The target is a DUF4157 domain-containing protein from Tannerella.

Target sequence: MEPFEDMKVIYNRLVPFRGFTAINLMGVVFARVEYRPLSATILRHEAIHTAQMKETAFLGFYLIYISEWLWGLLRRQSSLAAYRAIRFEREAYRYMADPSYLTRRHPYAWASMSQ

Starting nanobody (numbered sequentially, not by an antibody scheme): QVQLVESGGGLVQPGGSLRLSCAASGFTFDDENIVETGWFRQAPGQGLEAVAAIFGFGKGRYYADSVKGRFTISRDNSKNTLYLQMNSLRAEDTAVYYCAAIEDDPDRIGGFYYYWGQGTLVTVSS

The predicted pose of the binder on its target:
């Protein structure tokens, strides 16, 4: 059983905006009702973000996240390319389909994604 | 257009076996953007429950605790078909079974697409 089983998921019609599946806010996942139930891959993606948040004191996660996204935009990447270049997202997308990842994850694994 | 078509459902006695099939068109199950394929079920008066899944790139499989050791998920990429072998069936396995595929769309920020089949009814009854 994976570490995300105690992760709180709130299904609703408001957050995130239409066109998005789910958003992780401070370790609580908000998902739109049309995606109920979230699959294990999506839950793992969000659980990787929770691990990133915990090791960066939560506020640090958002500051780094926004900074890296803006850096991508300043380097003339599209919004999508800048999003996928964020190290937190590179880790999450790379490992979300690996059911063993969260049990073997090292702290700050995201830090080496851009090297 | 994407389409998932389930087959193989029916009436079976407790202890029996069924094999469900899910043929996909409009995409291939081994596409790098398909991050999960699997089976969900919905019993009368209950919500959807994940039954079994294969994760992308062959990284692993999932089975619900209620079906471990009795159900086997498999996929034949050459036929673009997902299977669920259901053995030792019980009355509580009675449900509509849905095939699903989850796509990570590289052209969208934060969006996963669920593709669903129409469902196939499995009834386990004396």
């Amino acid at each position: 059983m994976e570490p995300f089983e105690d992760m709180k998921v709130i299904y609703n019609r408001l957050v995130p905006f239409r066109g998005f599946t789910a958003i992780n806010l401070m370790g609580v996942v908000f998902a739109r009702v049309e995606y109920r139930p979230l699959s294990a891959t999506i839950l793992r993606h969000e659980a990787i973000h929770t691990a990133q948040m915990k090791e960066t004191a939560f506020l640090g996660f958002y500051l780094i996240y926004i900074s890296e996204w803006l850096w991508g935009l300043l380097r003339r990447q599209s919004s999508l390319a800048a999003y996928r270049a964020i190290r937190f997202e590179r880790e999450a997308y790379r490992y979300m389909a690996d059911p063993s990842y969260l049990t073997r994850r090292h702290p700050y694994a995201w830090a080496s994604m851009s090297q | 257009q994407v389409q998932l078509v389930e087959s193989g459902g029916g009436l079976v006695q407790p202890g029996g076996s069924l094999r469900l099939s899910c043929a996909a068109s409009g995409f291939t199950f081994d596409d790098e953007n398909i991050v999960e394929t699997g089976w969900f079920r919905q019993a009368p008066g209950q919500g959807l429950e994940a039954v079994a899944a294969i994760f992308g790139f062959g990284k692993g499989r999932y089975y619900a605790d209620s079906v471990k050791g009795r159900f086997t998920i498999s996929r034949d990429n050459s036929k673009n078909t997902l299977y669920l072998q259901m053995n030792s069936l019980r009355a509580e396995d009675t449900a509509v079974y849905y095939c699903a595929a989850i796509e990570d769309d590289p052209d969208r920020i934060g969006g996963f697409y669920y593709y669903w089949g129409q469902g196939t009814l499995v009834t386990v009854s004396s």

All structures and binding effects described here are predicted by computation, and none has been measured.

The first variant changes two binder residues, lysine 59 to tyrosine in CDR2 and arginine 108 to tyrosine in CDR3, and it ranks far worse than the starting design. Originally, Lys59 lies against the target's Ala97 and Asp98, while Arg108 rests on the target's Gly19 and hydrogen bonds to its backbone. With rigid rings replacing both flexible, charged side chains, the binder has no reliably predicted position. Either edit could be responsible, and the starting design remains the parent sequence.

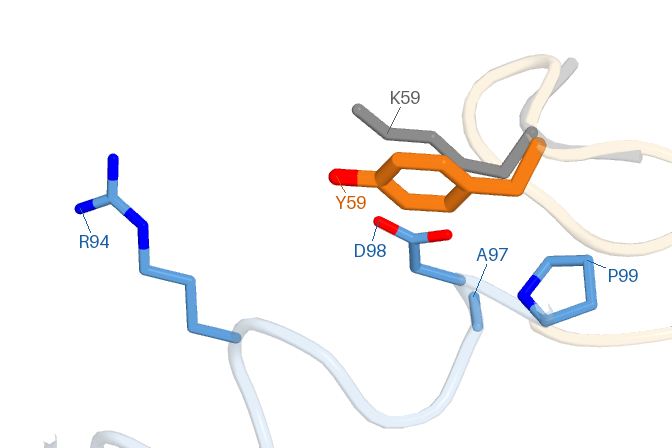
Lysine 59 to tyrosine, with the old side chain in gray, the new one in orange and the target's Arg94, Ala97, Asp98 and Pro99 in blue. In every panel, a dashed line is a polar contact in that particular model; the discussion ignores those that don't recur across predictions.

Changing valine 35 to asparagine in the binder's CDR1 is predicted to be very harmful. The valine sits against the target's Thr41 and Met96, whereas the variant yields no dependable complex. Asparagine is similar in size but polar, so the likely cost is an amide placed where a nonpolar surface fits better.

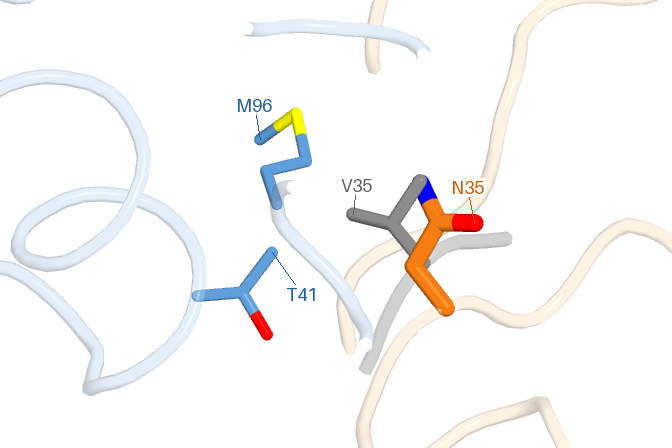
Valine 35 to asparagine, beside the target's Thr41 and Met96.

With arginine 108 to leucine, the binder ranks worse than the parent sequence. Leucine gives up the arginine's contacts with the target's Gly19 and only grazes its Leu80 and Arg84. Elsewhere, the binder's Ile102 loses contact with the target's Ser39, so the penalty may reflect a wider shift in CDR3.

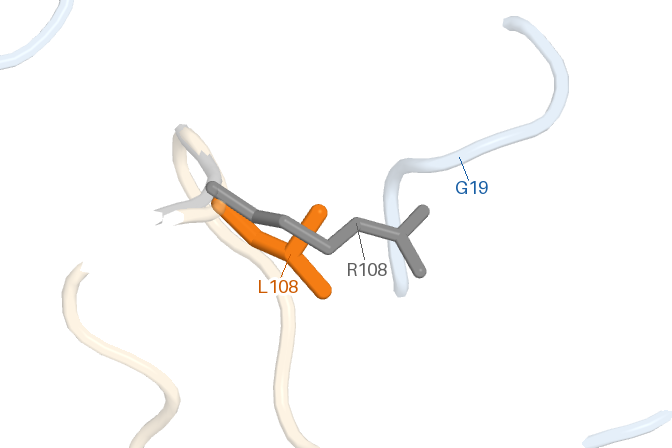
Arginine 108 to leucine, near the target's Gly19.

In CDR2, phenylalanine 55 to histidine ranks far worse. The phenyl ring lies against the target's Ala40, Ala97 and Pro99, and with histidine the binder's placement becomes uncertain. Those three side chains offer no hydrogen-bonding partner, which probably makes a smaller, more polar ring a poor match.

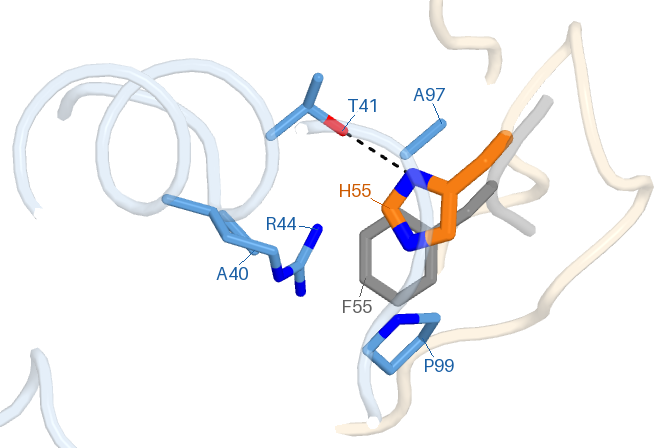
Phenylalanine 55 to histidine, among the target's Ala40, Thr41, Arg44, Ala97 and Pro99.

The binder edit valine 35 to tyrosine is predicted to be harmful. Tyrosine keeps the contacts with the target's Thr41 and Met96 and also reaches Ala97. However, the binder's Ile102 comes away from the target's Ser39, and its Asp104 from the target's Tyr93 and Met96. The large ring seems to gain local contact by displacing CDR3.

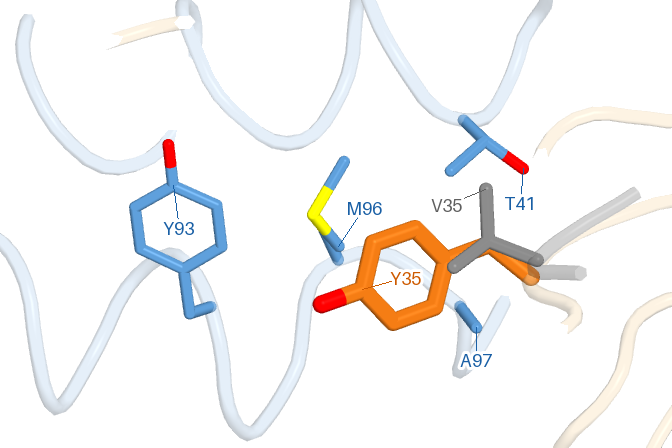
Valine 35 to tyrosine, with the target's Thr41, Tyr93, Met96 and Ala97.

A variant carrying tyrosine 114 to leucine in CDR3 ranks far worse. In the parent sequence, this tyrosine leans on the target's Tyr35 and Ile42 and hydrogen bonds to the backbone of its Ser39. No convincing bound arrangement emerges with leucine, plausibly because it keeps the hydrophobic character but lacks both the reach and the hydroxyl.

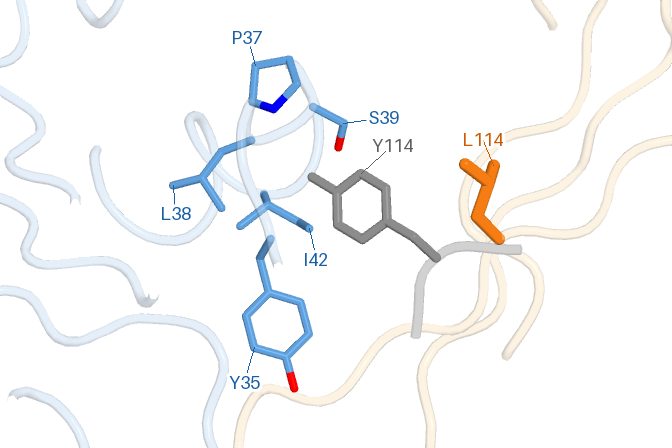
Tyrosine 114 to leucine, beside the target's Tyr35, Pro37, Ser39 and Ile42.

Together, glutamate 36 to arginine and phenylalanine 55 to threonine are predicted to be very harmful. The binder's Glu36 hydrogen bonds to the target's Ser39 and to both the side chain and backbone of its Thr41. Arginine replaces that acceptor with a longer, oppositely charged donor, while threonine removes the ring that covers the target's Ala40, Ala97 and Pro99. The resulting complex is too uncertain to interpret, and the two effects cannot be separated.

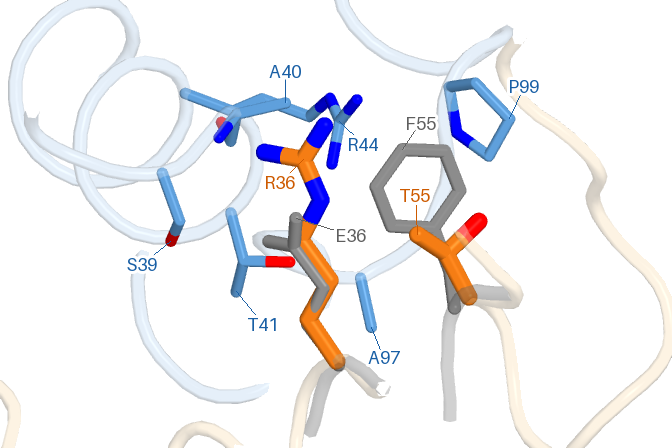
Glutamate 36 to arginine and phenylalanine 55 to threonine, overlaid on the parent's pose near the target's Ser39, Ala40, Thr41, Ala97 and Pro99.

Editing aspartate 104 to isoleucine in CDR3 makes the design rank worse. The aspartate forms a salt bridge with the target's Arg84 and touches its Tyr93 and Met96, whereas isoleucine retains only Tyr93. The binder's Phe40 and Ile102 also part from the target's Pro37 and Ser39, respectively, and its Gly110 loses a backbone hydrogen bond to the target's Thr21. This suggests that the charge pair helps seat the wider interface.

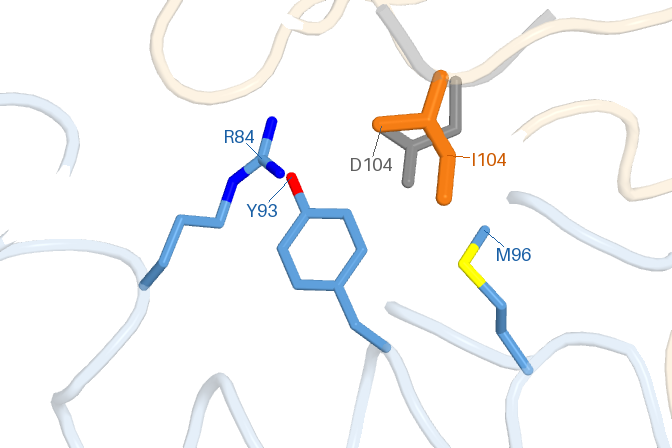
Aspartate 104 to isoleucine, facing the target's Arg84, Tyr93 and Met96.

Pairing phenylalanine 55 to valine with tyrosine 114 to tryptophan gives a binder that ranks far worse. Both positions stay hydrophobic, yet no trustworthy pose results. Valine may be too short to span the target's Ala40, Ala97 and Pro99, and tryptophan may be unable to reproduce the hydrogen bond to its Ser39 backbone. Neither explanation is tested separately.

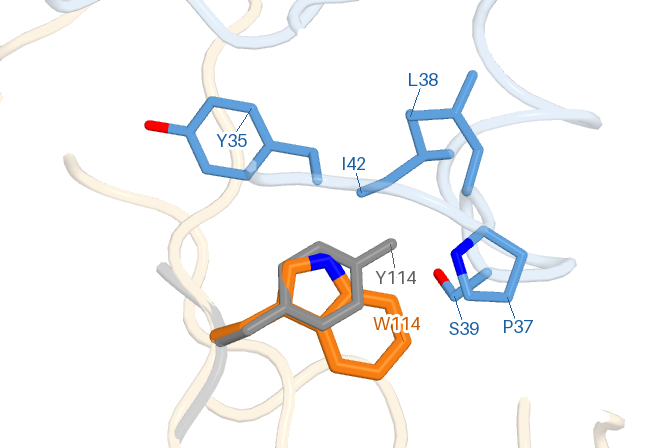
Tyrosine 114 to tryptophan, overlaid on the parent's pose beside the target's Tyr35, Pro37, Ser39 and Ile42.

The combination of phenylalanine 55 to proline and isoleucine 109 to proline is predicted to be very harmful. The binder's Ile109 normally nestles among the target's Phe20, Ser79, Leu80 and Tyr83, so this variant alters a largely hydrophobic contact in CDR3 as well as the one in CDR2. Proline also constrains each loop's backbone. The binder finds no well-defined position, though how much each edit contributes is unknown.

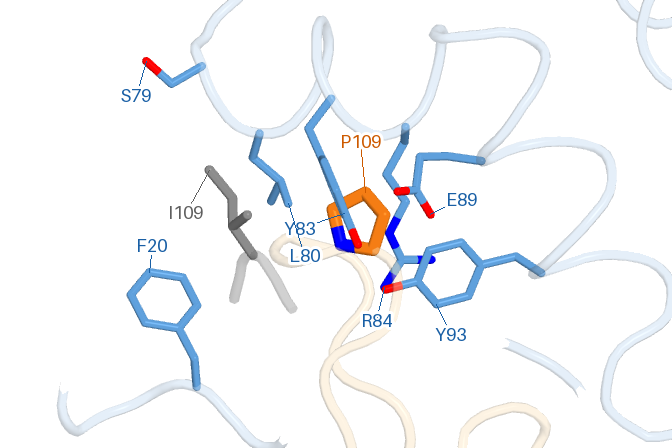
Isoleucine 109 to proline, overlaid on the parent's pose among the target's Phe20, Ser79, Leu80 and Tyr83.

A binder with glutamate 36 to leucine and proline 106 to serine ranks far worse. Leucine cannot make the glutamate's hydrogen bonds to the target's Ser39 and Thr41, while the proline being replaced only brushes the target's Leu80 and Arg84. That makes the glutamate the likelier loss, but serine could also loosen CDR3, and there is no reliable structure to settle the matter.

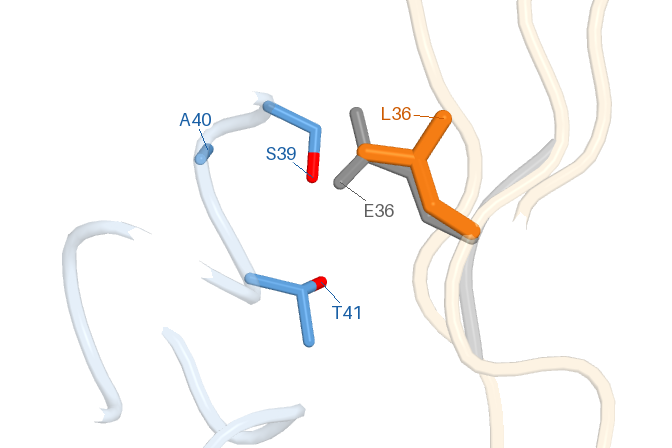
Glutamate 36 to leucine, overlaid on the parent's pose by the target's Ser39, Ala40 and Thr41.

Phenylalanine 55 to tyrosine in the binder is predicted to be harmful. The setback is smaller than with histidine, although the bound position is again uncertain. Tyrosine adds only a hydroxyl, so the patch formed by the target's Ala40, Ala97 and Pro99 appears to prefer an entirely nonpolar ring.

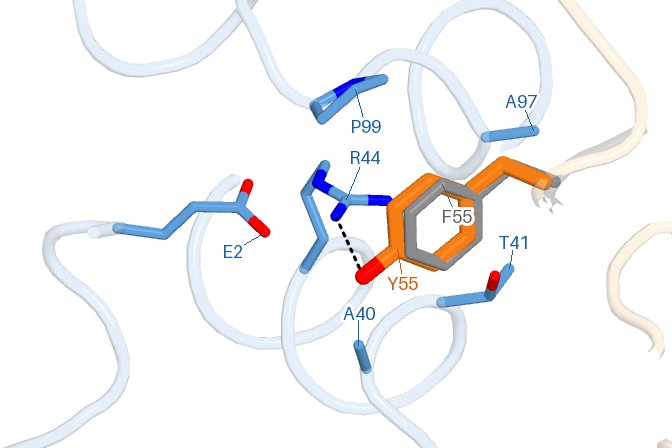
Phenylalanine 55 to tyrosine, with the target's Glu2, Ala40, Thr41, Arg44, Ala97 and Pro99.

On its own, the binder edit glutamate 36 to histidine ranks far worse. The hydrogen bonds to the target's Ser39 and Thr41 give way to a poorly defined complex. A carboxylate can accept several hydrogen bonds at once from hydroxyls and backbone amides, an arrangement that histidine probably cannot copy.

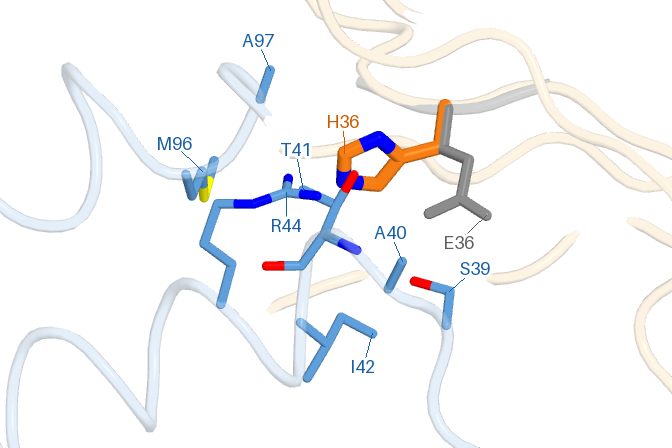
Glutamate 36 to histidine, overlaid on the parent's pose near the target's Ser39, Ala40, Thr41 and Ile42.

Changing proline 106 to lysine in CDR3 is predicted to be helpful. Like the proline, lysine makes only glancing contact with the target's Leu80 and Arg84. Meanwhile, the binder's Val35 no longer rests on the target's Met96, nor its Arg108 on the target's Gly19. These contacts do not explain the gain, though a less constrained loop is one possibility. This variant becomes the parent sequence.

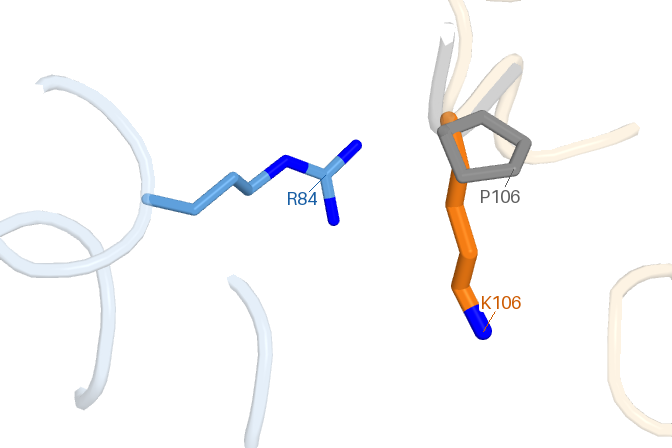
Proline 106 to lysine, near the target's Arg84.

With glycine 56 to lysine in CDR2, the design ranks better than the new parent sequence. Both residues only skim the target's Ala97, but the binder's Val35 now settles against that alanine. The benefit may therefore come indirectly, from a small adjustment of the loops. The parent sequence now carries both Lys56 and Lys106.

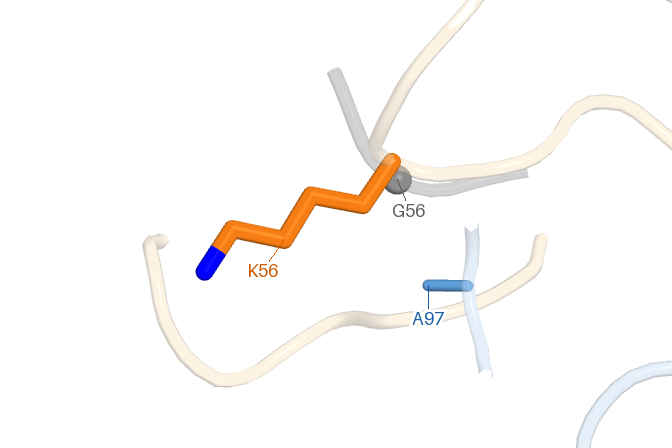
Glycine 56 to lysine, beside the target's Ala97.

Isoleucine 109 to proline, this time as the binder's only new edit, is predicted to be very harmful. The isoleucine's fit among the target's Phe20, Ser79, Leu80 and Tyr83 is replaced by no clear binding mode. Proline here is thus damaging even with the binder's Phe55 intact, perhaps because it fills the site poorly, distorts the loop, or both.

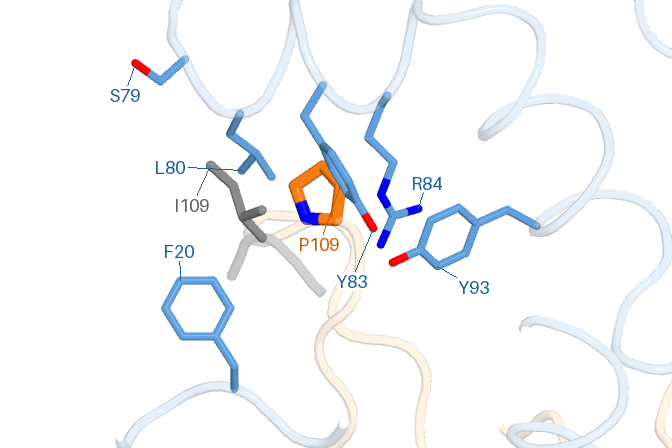
Isoleucine 109 to proline, overlaid on the parent's pose with the target's Phe20, Ser79, Leu80, Tyr83, Arg84 and Tyr93.

The CDR3 edit glycine 111 to arginine ranks far worse. The glycine has only marginal contact with the target's Tyr93, but it lies between the binder's Gly110 and Phe112, whose backbones both hydrogen bond to the target's Thr21. With arginine, the binder cannot be placed with confidence. A long side chain may be hard to accommodate in the loop as it stands.

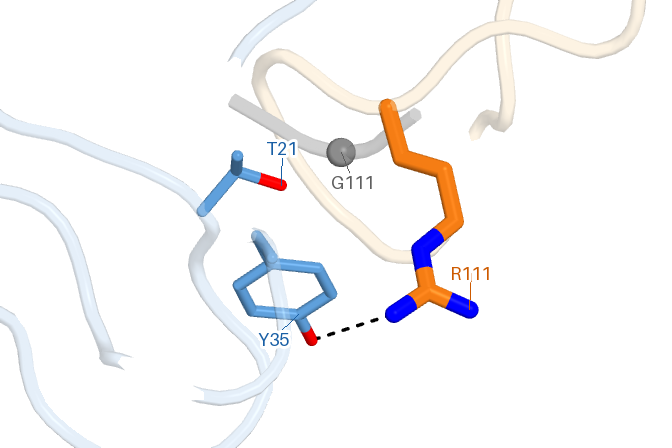
Glycine 111 to arginine, near the target's Thr21 and Tyr35.

Combining glycine 111 to arginine with tyrosine 113 to asparagine is predicted to be helpful. Where the glycine grazes the target's Tyr93, Arg111 lightly touches its Gly19, Thr21 and Tyr35. The binder's Phe112 gains contact with the target's Thr21, and its Tyr114 adds a hydrogen bond to the target's Pro37 backbone, while its Arg108 loses the bond to the target's Gly19. Binder position 113 has no consistent target contact before or after, yet it is the only difference from the preceding variant. Replacing that bulky ring may let the loop make room for arginine. Asn113 is untested alone, and both edits are kept.

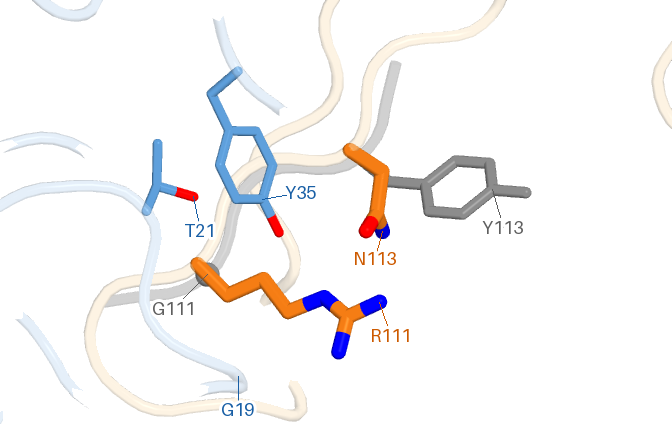
Glycine 111 to arginine and tyrosine 113 to asparagine, with the target's Gly19, Thr21 and Tyr35.

The best design overall carries glycine 56 to lysine, proline 106 to lysine, glycine 111 to arginine and tyrosine 113 to asparagine. It ranks far better than the starting design, and its interface is predicted with confidence.

Final sequence: QVQLVESGGGLVQPGGSLRLSCAASGFTFDDENIVETGWFRQAPGQGLEAVAAIFKFGKGRYYADSVKGRFTISRDNSKNTLYLQMNSLRAEDTAVYYCAAIEDDKDRIGRFNYYWGQGTLVTVSS

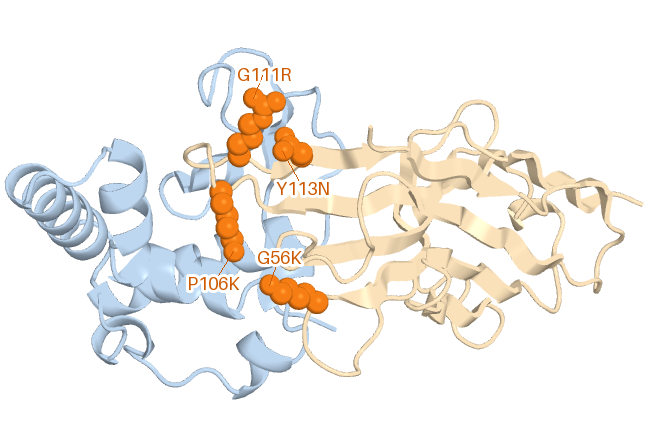
The whole final complex, with the target in pale blue, the binder in pale orange and the side chains that differ from the start as orange spheres.

Against this target, the predictions favor closely fitted nonpolar side chains around a few polar anchors. The binder's Glu36 supplies a carboxylate for the target's Ser39, Ala40 backbone and Thr41, and its Asp104 supplies a negative charge for the target's Arg84. Binder position 35 suits a compact nonpolar residue against the target's Thr41 and Ala97, and position 55 a plain phenyl ring against the target's Ala40 and Pro99. In CDR3, position 109 suits a branched hydrophobic side chain among the target's Phe20, Leu80 and Tyr83. Position 114 suits tyrosine, with its ring on the target's Tyr35 and Ile42 and its hydroxyl at the Pro37 and Ser39 backbone.

Several binder residues that no variant edits also carry the modelled interface. Framework residues Phe40 and Leu48 cover the target's Pro37, and Phe57 in CDR2 makes a backbone hydrogen bond with the target's Ala97. In CDR3, Gly110 and Phe112 hold the target's Thr21, with Phe112 also meeting the target's Ile42, Tyr93 and Met96.

The predictions disfavor polar or bulky replacements at binder position 35, polar rings at 55, loss of the acids at 36 and 104, proline at 109, and leucine at 108 or 114. They favor keeping the main contacts and editing nearby loop positions that have little contact with the target, bearing in mind that Arg111 is favored only when Asn113 accompanies it.